# A minibinder against an antibiotic biosynthesis monooxygenase

The target, an antibiotic biosynthesis monooxygenase from Rhodobacterales: MYVVTVSLTAVAGRAAELRAVLAENAARSVADEPGCRRFDVCETEGAPGRFFLYELYDDRAAFDSHLATPHYAVFRDRSAALVQDKEVQTHVLDPR

The starting design, a 63-residue minibinder: MSKEKIKKILMDISPDLSEADAENIVKNLLKNYKIESLEDLAEALKIQGSVDPKRIEEVLKKY

Predicted structure:
């Protein structure tokens, strides 16, 4: 399986907006993408406006498909002005 | 590859981005990826998820 982890910091004063667009993207991903097995949105304890995402896909092709979905395009467009920092890391999940 | 060239390519891929948003995306790309070639840039842009992935190959063919 293929894991994507994302760290995001919202622009000051825009955390609630970023939370809302993250939640919608997560919900659509699980509901509409057969290859998306898990999409968790966490807000970092003690750091308002900092988010951590844990995303689980069948494989890299499923992640590529996620990036091409209409709901991801909406998220991309809405989040551009809301995100101060973004780091995306990709991982291969240990099958055990 | 220069920051100015990466920003130009990004704005060619996503012409509707504001200058400020484009600058922030470039900052985050350079912070997190070593970009020494167009191939490095293409992969970083795709994984970062800040542009339409279909546009990446279309635009980079011109460079």
């Amino acid at each position: 399986m293929y894991v994507v982890t994302v760290s995001l910091t919202a622009v000051a004063g825009r955390a609630a907006e970023l939370r809302a667009v993250l939640a919608e993207n997560a919900a659509r991903s699980v509901a509409d993408e057969p290859g998306c097995r898990r999409f968790d949105v966490c807000e970092t304890e003690g750091a308002p406006g900092r988010f951590f995402l844990y995303e689980l896909y069948d494989d890299r092709a499923a992640f590529d498909s996620h990036l091409a979905t209409p709901h991801y395009a909406v998220f991309r467009d809405r989040s551009a002005a809301l995100v101060q920092d973004k780091e995306v890391q990709t991982h291969v999940l240990d099958p055990r | 590859m220069s920051k100015e060239k990466i920003k130009k390519i990004l704005m060619d891929i996503s012409p509707d981005l504001s200058e400020a948003d484009a600058e922030n995306i470039v900052k985050n790309l350079l912070k997190n990826y070593k970009i020494e070639s167009l191939e490095d840039l293409a992969e970083a842009l795709k994984i970062q998820g800040s542009v339409d992935p279909k546009r990446i190959e279309e635009v980079l063919k011109k460079y």

The site on the target combines a helical surface, from Arg60 to Ala81, with a strand running from Gln84 to Thr90. The binder's second helix hydrogen-bonds to the strand's backbone through Asn24, Asn28 and Asn32. Its third helix reaches both the strand and the helical surface, and the start of its fourth rests on target Leu67 and Ala68.

All structures and outcomes here are computed predictions, untested by experiment. Each round makes one change to the best design so far, called the reference.

## Round 1: aspartate in place of Glu43

Aspartate in place of Glu43 is predicted to give a far worse binder. Either acid at this third-helix position forms a salt bridge with target Arg60. Binder Ile47 now also meets Arg60, while Asp21 leaves target Ala80 and Ala81, and Asn24 loses its bond to target Val83. The shorter acid may keep its bridge only by shifting the binder.

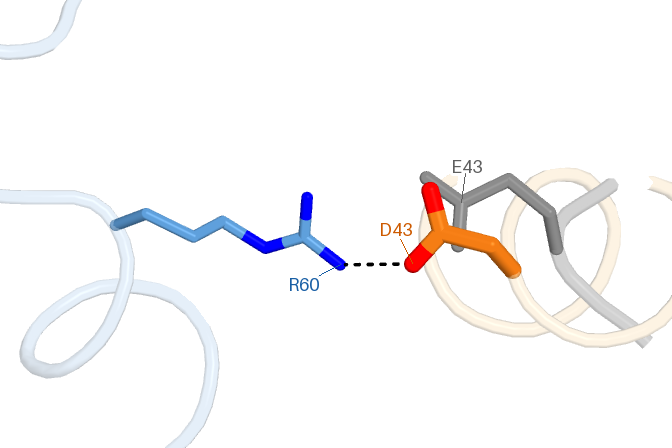
Aspartate in place of Glu43 beside target Arg60, with the old side chain gray, the new one orange and the target residue blue. Only one of the repeated predictions is pictured each time, with dashes for its possible hydrogen bonds; only those that persist from model to model count as bonds in the text.

## Round 2: arginine in place of Pro53

With arginine in place of Pro53, predicted binding is weaker than for the reference. Arginine keeps the contact with target Leu67 and pairs with Asp64, but gives up Ala68. Binder Lys46 no longer packs against Asp64, nor Asp21 against target Ala80. A new salt bridge apparently cannot repay the loss of proline's compact fit.

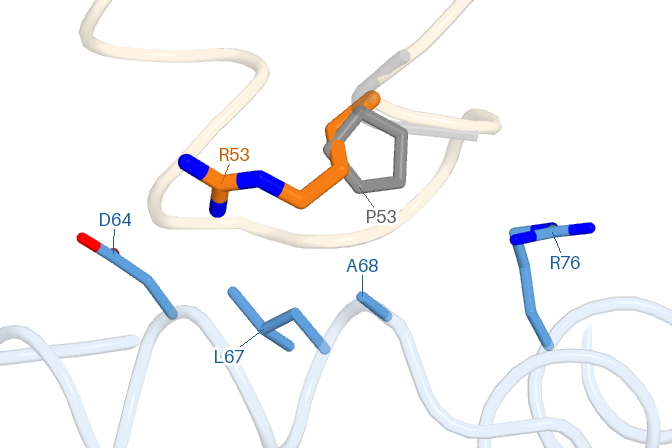
Arginine in place of Pro53, with target Asp64, Leu67, Ala68 and Arg76.

## Round 3: leucine in place of Asp52

Following the change from Asp52 to leucine, the target is expected to be bound far less well. Both side chains only graze target Arg76 from a binder loop, and binder Asp21 loses target Ala81. The acid may supply an electrostatic attraction that needs no close contact.

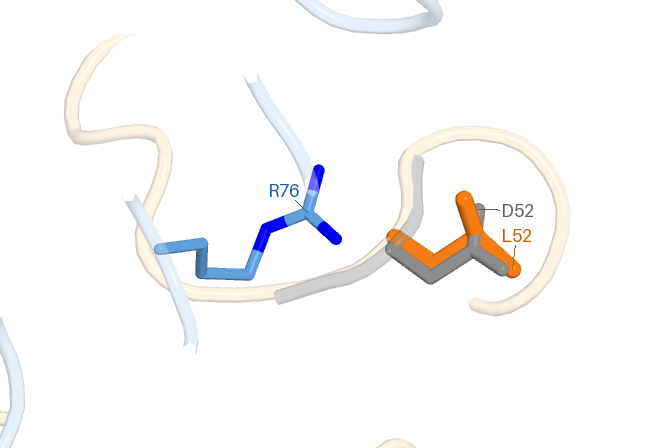
Leucine in place of Asp52, with target Arg76.

## Round 4: arginine in place of Lys27

In terms of predicted binding, arginine in place of Lys27 is an improvement. This second-helix residue keeps its salt bridge with target Asp85 and adds a hydrogen bond to the backbone of Gln84. Arginine's broad guanidinium group can serve both partners at once, which probably explains the gain. This design becomes the reference.

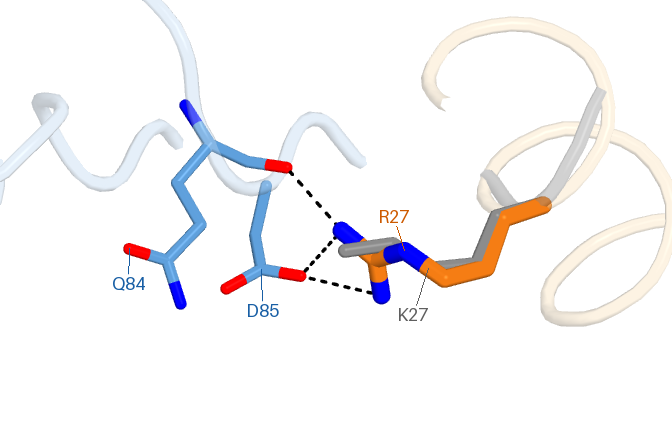
Arginine in place of Lys27, with target Gln84 and Asp85.

## Round 5: methionine in place of Lys46

Carrying methionine in place of Lys46, the binder forms a modelled interaction that roughly matches the reference's. This third-helix position loses its salt bridge with target Asp64, but escapes the like charge of Arg60 and gains packing against Leu67. The effects seem to cancel, and lysine stays.

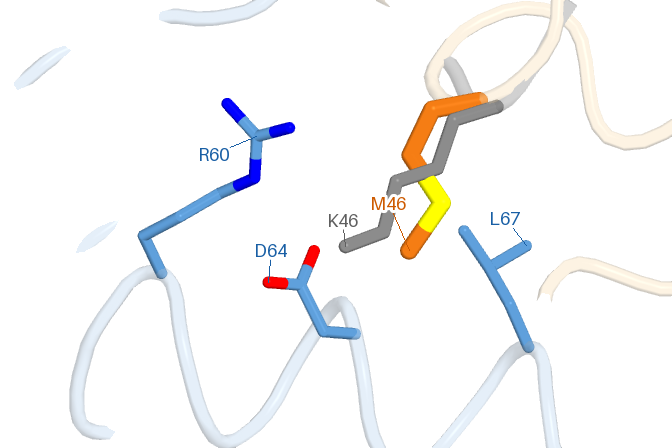
Methionine in place of Lys46, with target Arg60, Asp64 and Leu67.

## Round 6: tyrosine in place of Glu43

Against the reference, tyrosine in place of Glu43 gives weaker computed binding. The salt bridge with target Arg60 disappears, and the ring only brushes Arg60 and Thr90, apparently offering little in exchange.

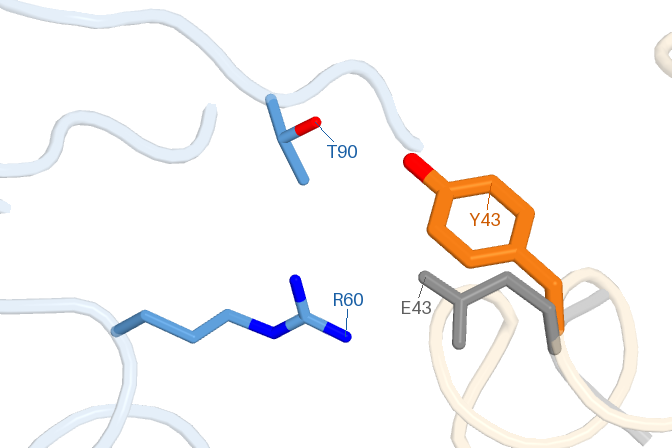
Tyrosine in place of Glu43, with target Arg60 and Thr90.

## Round 7: phenylalanine in place of Glu43

Phenylalanine in place of Glu43 is predicted to make a far worse binder. It too trades the salt bridge for glancing contacts. In addition, binder Ile47 parts from target Val88, and Pro53 from target Ala68, which may explain why it fares worse than tyrosine.

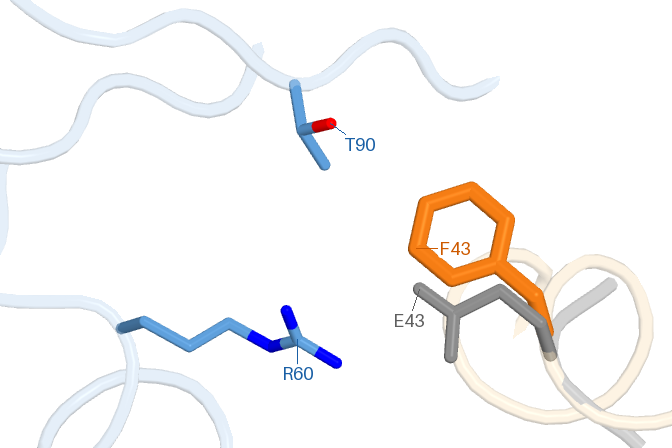
Phenylalanine in place of Glu43, with target Arg60 and Thr90.

## Round 8: aspartate in place of Gln48

With aspartate in place of Gln48, predicted binding is stronger than for the reference. This residue ends the third helix, and its backbone still hydrogen-bonds to target Lys86. Binder Tyr33 loses its bond to the backbone of target Val88, while target Arg60 loses both its bridge to Glu43 and its unfavorable closeness to Lys46. No new contact explains the gain, though a negative charge near Lys86 plausibly helps. The new reference carries Arg27 and Asp48.

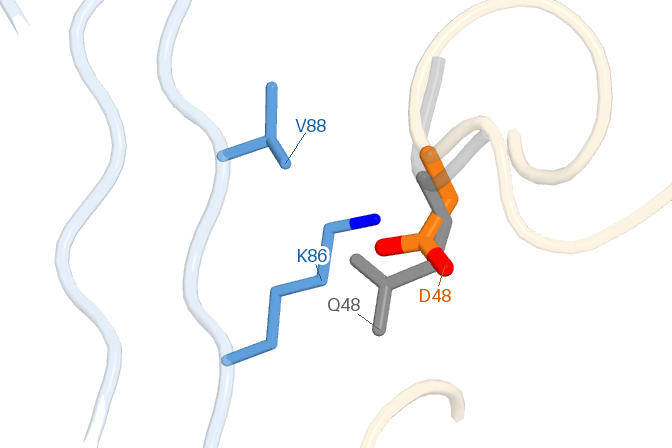
Aspartate in place of Gln48, with target Lys86 and Val88.

## Round 9: asparagine in place of Asp48

Following the change from Asp48 to asparagine, the target is expected to be bound less well. The backbone bond to target Lys86 persists, and the contacts lost in the previous round return. Because asparagine is nearly aspartate's shape but neutral, the comparison points to charge, more than shortness, as the useful property.

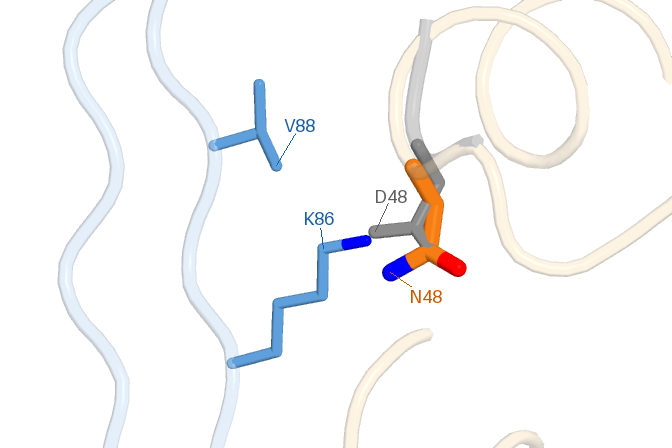
Asparagine in place of Asp48, with target Lys86 and Val88.

## Round 10: tyrosine in place of Asp52

For modelled binding, tyrosine in place of Asp52 is a step backward. Contact with target Arg76 stays marginal. An aromatic ring can stack on arginine, but here it seems to remove the charge without gaining such a grip.

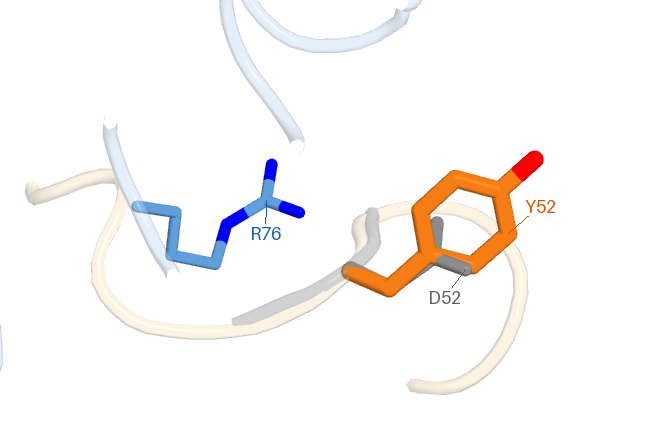
Tyrosine in place of Asp52, with target Arg76.

## Round 11: leucine in place of Pro53

Carrying leucine in place of Pro53, the binder forms a weaker predicted interaction. Proline's packing against target Leu67 and Ala68 gives way to faint contact with Asp64 and Leu67. As with arginine, the longer side chain seems unable to reproduce the fit of a small ring well suited to starting a helix.

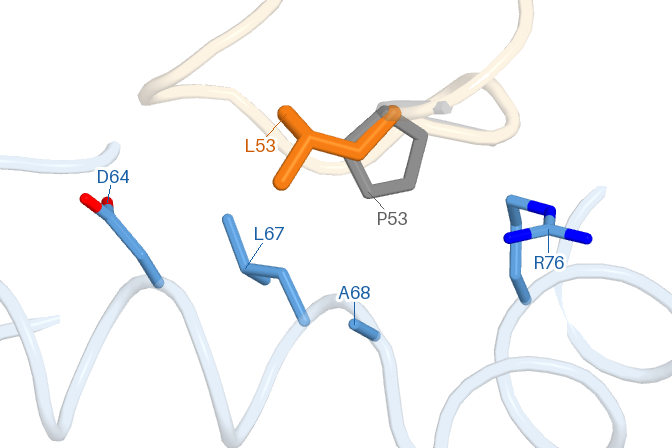
Leucine in place of Pro53, with target Asp64, Leu67, Ala68 and Arg76.

## Round 12: leucine in place of Asp52, alongside Arg27 and Asp48

Set against the present reference, leucine in place of Asp52 gives weaker computed binding. It again only skims target Arg76, and this time binder Pro53 loses target Ala68. A setback in both backgrounds supports a role for the acid.

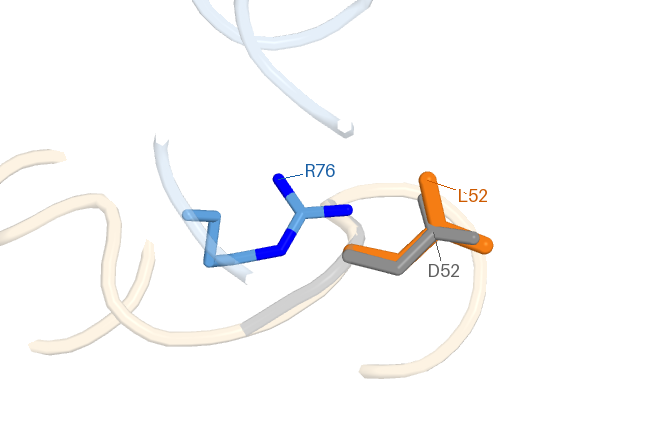
Leucine in place of Asp52, with target Arg76.

## Round 13: glutamate in place of Asp52

Glutamate in place of Asp52 is predicted to be a roughly neutral change. The longer acid turns a marginal contact with target Arg76 into a salt bridge, perhaps at a cost in side-chain freedom. Keeping the charge appears to matter more than closing the gap. Aspartate stays.

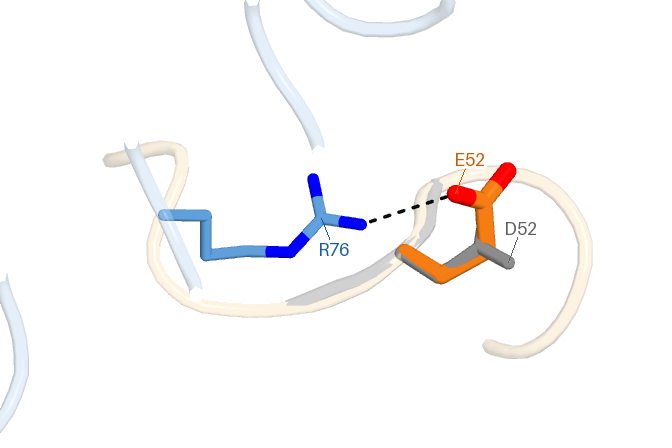
Glutamate in place of Asp52, with target Arg76.

## Round 14: leucine in place of Asp48

With leucine in place of Asp48, modelled binding is far weaker. Leucine keeps the backbone bond and adds packing against target Lys86. Binder Tyr33, Glu43 and Lys46 gain contacts with target Val88, Arg60 and Asp64 respectively, while Asp21 loses target Ala81. The added contacts apparently cannot make up for a nonpolar group where the acid was.

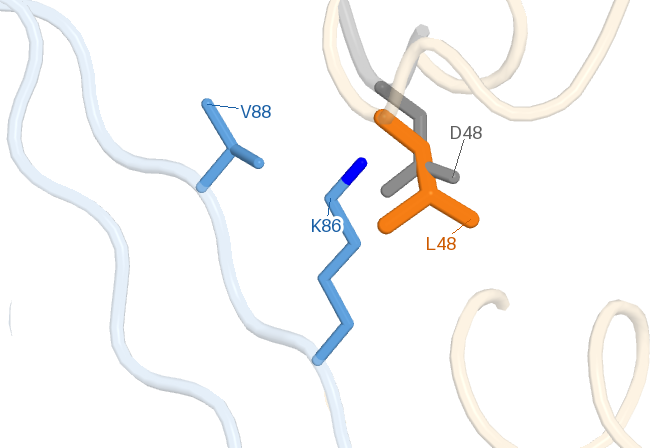
Leucine in place of Asp48, with target Lys86 and Val88.

## Round 15: isoleucine in place of Val51

Following the change from Val51 to isoleucine, the target is expected to be bound far less well. Either loop residue scarcely reaches target Arg76, and the only contact lost is that of binder Asp21 with target Ala81. The contacts do not explain so large an effect.

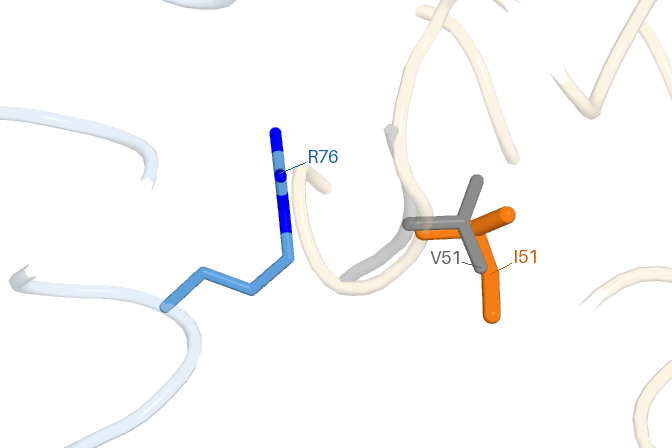
Isoleucine in place of Val51, with target Arg76.

## Round 16: valine in place of Asp21

In terms of predicted binding, valine in place of Asp21 is neither a gain nor a loss. Both second-helix residues lie against target Ala80 and Ala81, suggesting that this contact does not depend on charge. Aspartate is retained.

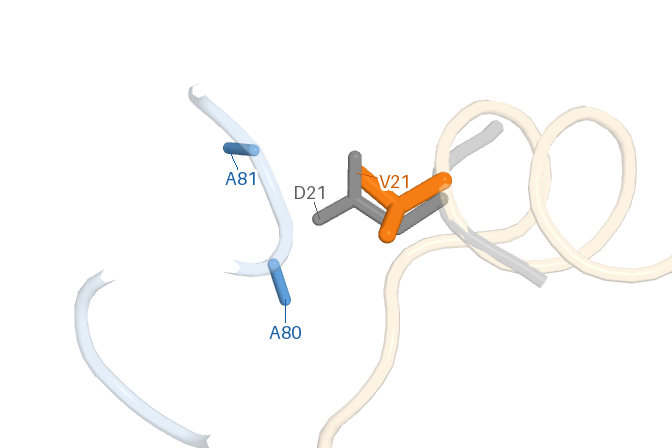
Valine in place of Asp21, with target Ala80 and Ala81.

## Round 17: leucine in place of Lys31

Carrying leucine in place of Lys31, the binder forms a computed interaction about equal to the reference's. This second-helix position loses its salt bridge with target Asp85 and finds no lasting substitute. The bridge may be dispensable because binder Arg27 already engages that acid. Lysine stays.

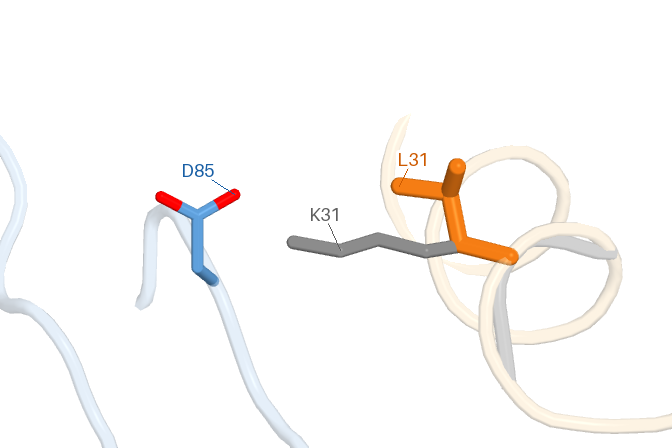
Leucine in place of Lys31, with target Asp85.

## The final design

The best design comes from round 8, with arginine in place of Lys27 and aspartate in place of Gln48. It is predicted to bind far better than the start, and its interface is modelled with confidence.

Its sequence: MSKEKIKKILMDISPDLSEADAENIVRNLLKNYKIESLEDLAEALKIDGSVDPKRIEEVLKKY

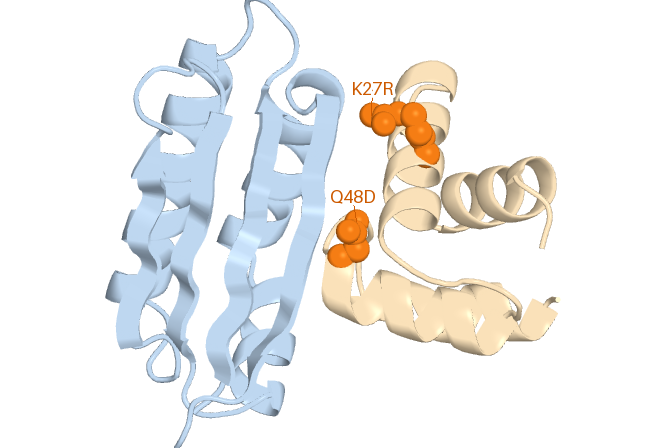
The final complex, with the target pale blue, the binder pale orange, and the side chains of Arg27 and Asp48 as orange spheres.

## What this target wants from a binder

The predictions favor polar recognition of the target's strand. Binder Asn24, Asn28 and Asn32 bond to its backbone, supported by Ile47 against target Val88 and the Gly49 backbone at target Tyr72, though none of these is varied here. At binder position 27 they favor arginine, which reaches both Asp85 and the Gln84 backbone.

They also favor acids facing the target's basic residues: aspartate at 48 near Lys86, and aspartate or glutamate at 52 near Arg76. Glutamate is the best residue tried at 43, although its bridge to Arg60 is absent from the final design. Compact proline suits position 53, while 21, 31 and 46 each tolerate the nonpolar replacement tried.

The changes to avoid, by these predictions, are neutral residues at 48 or 52, a shorter acid or an aromatic ring at 43, long side chains at 53, and isoleucine at 51.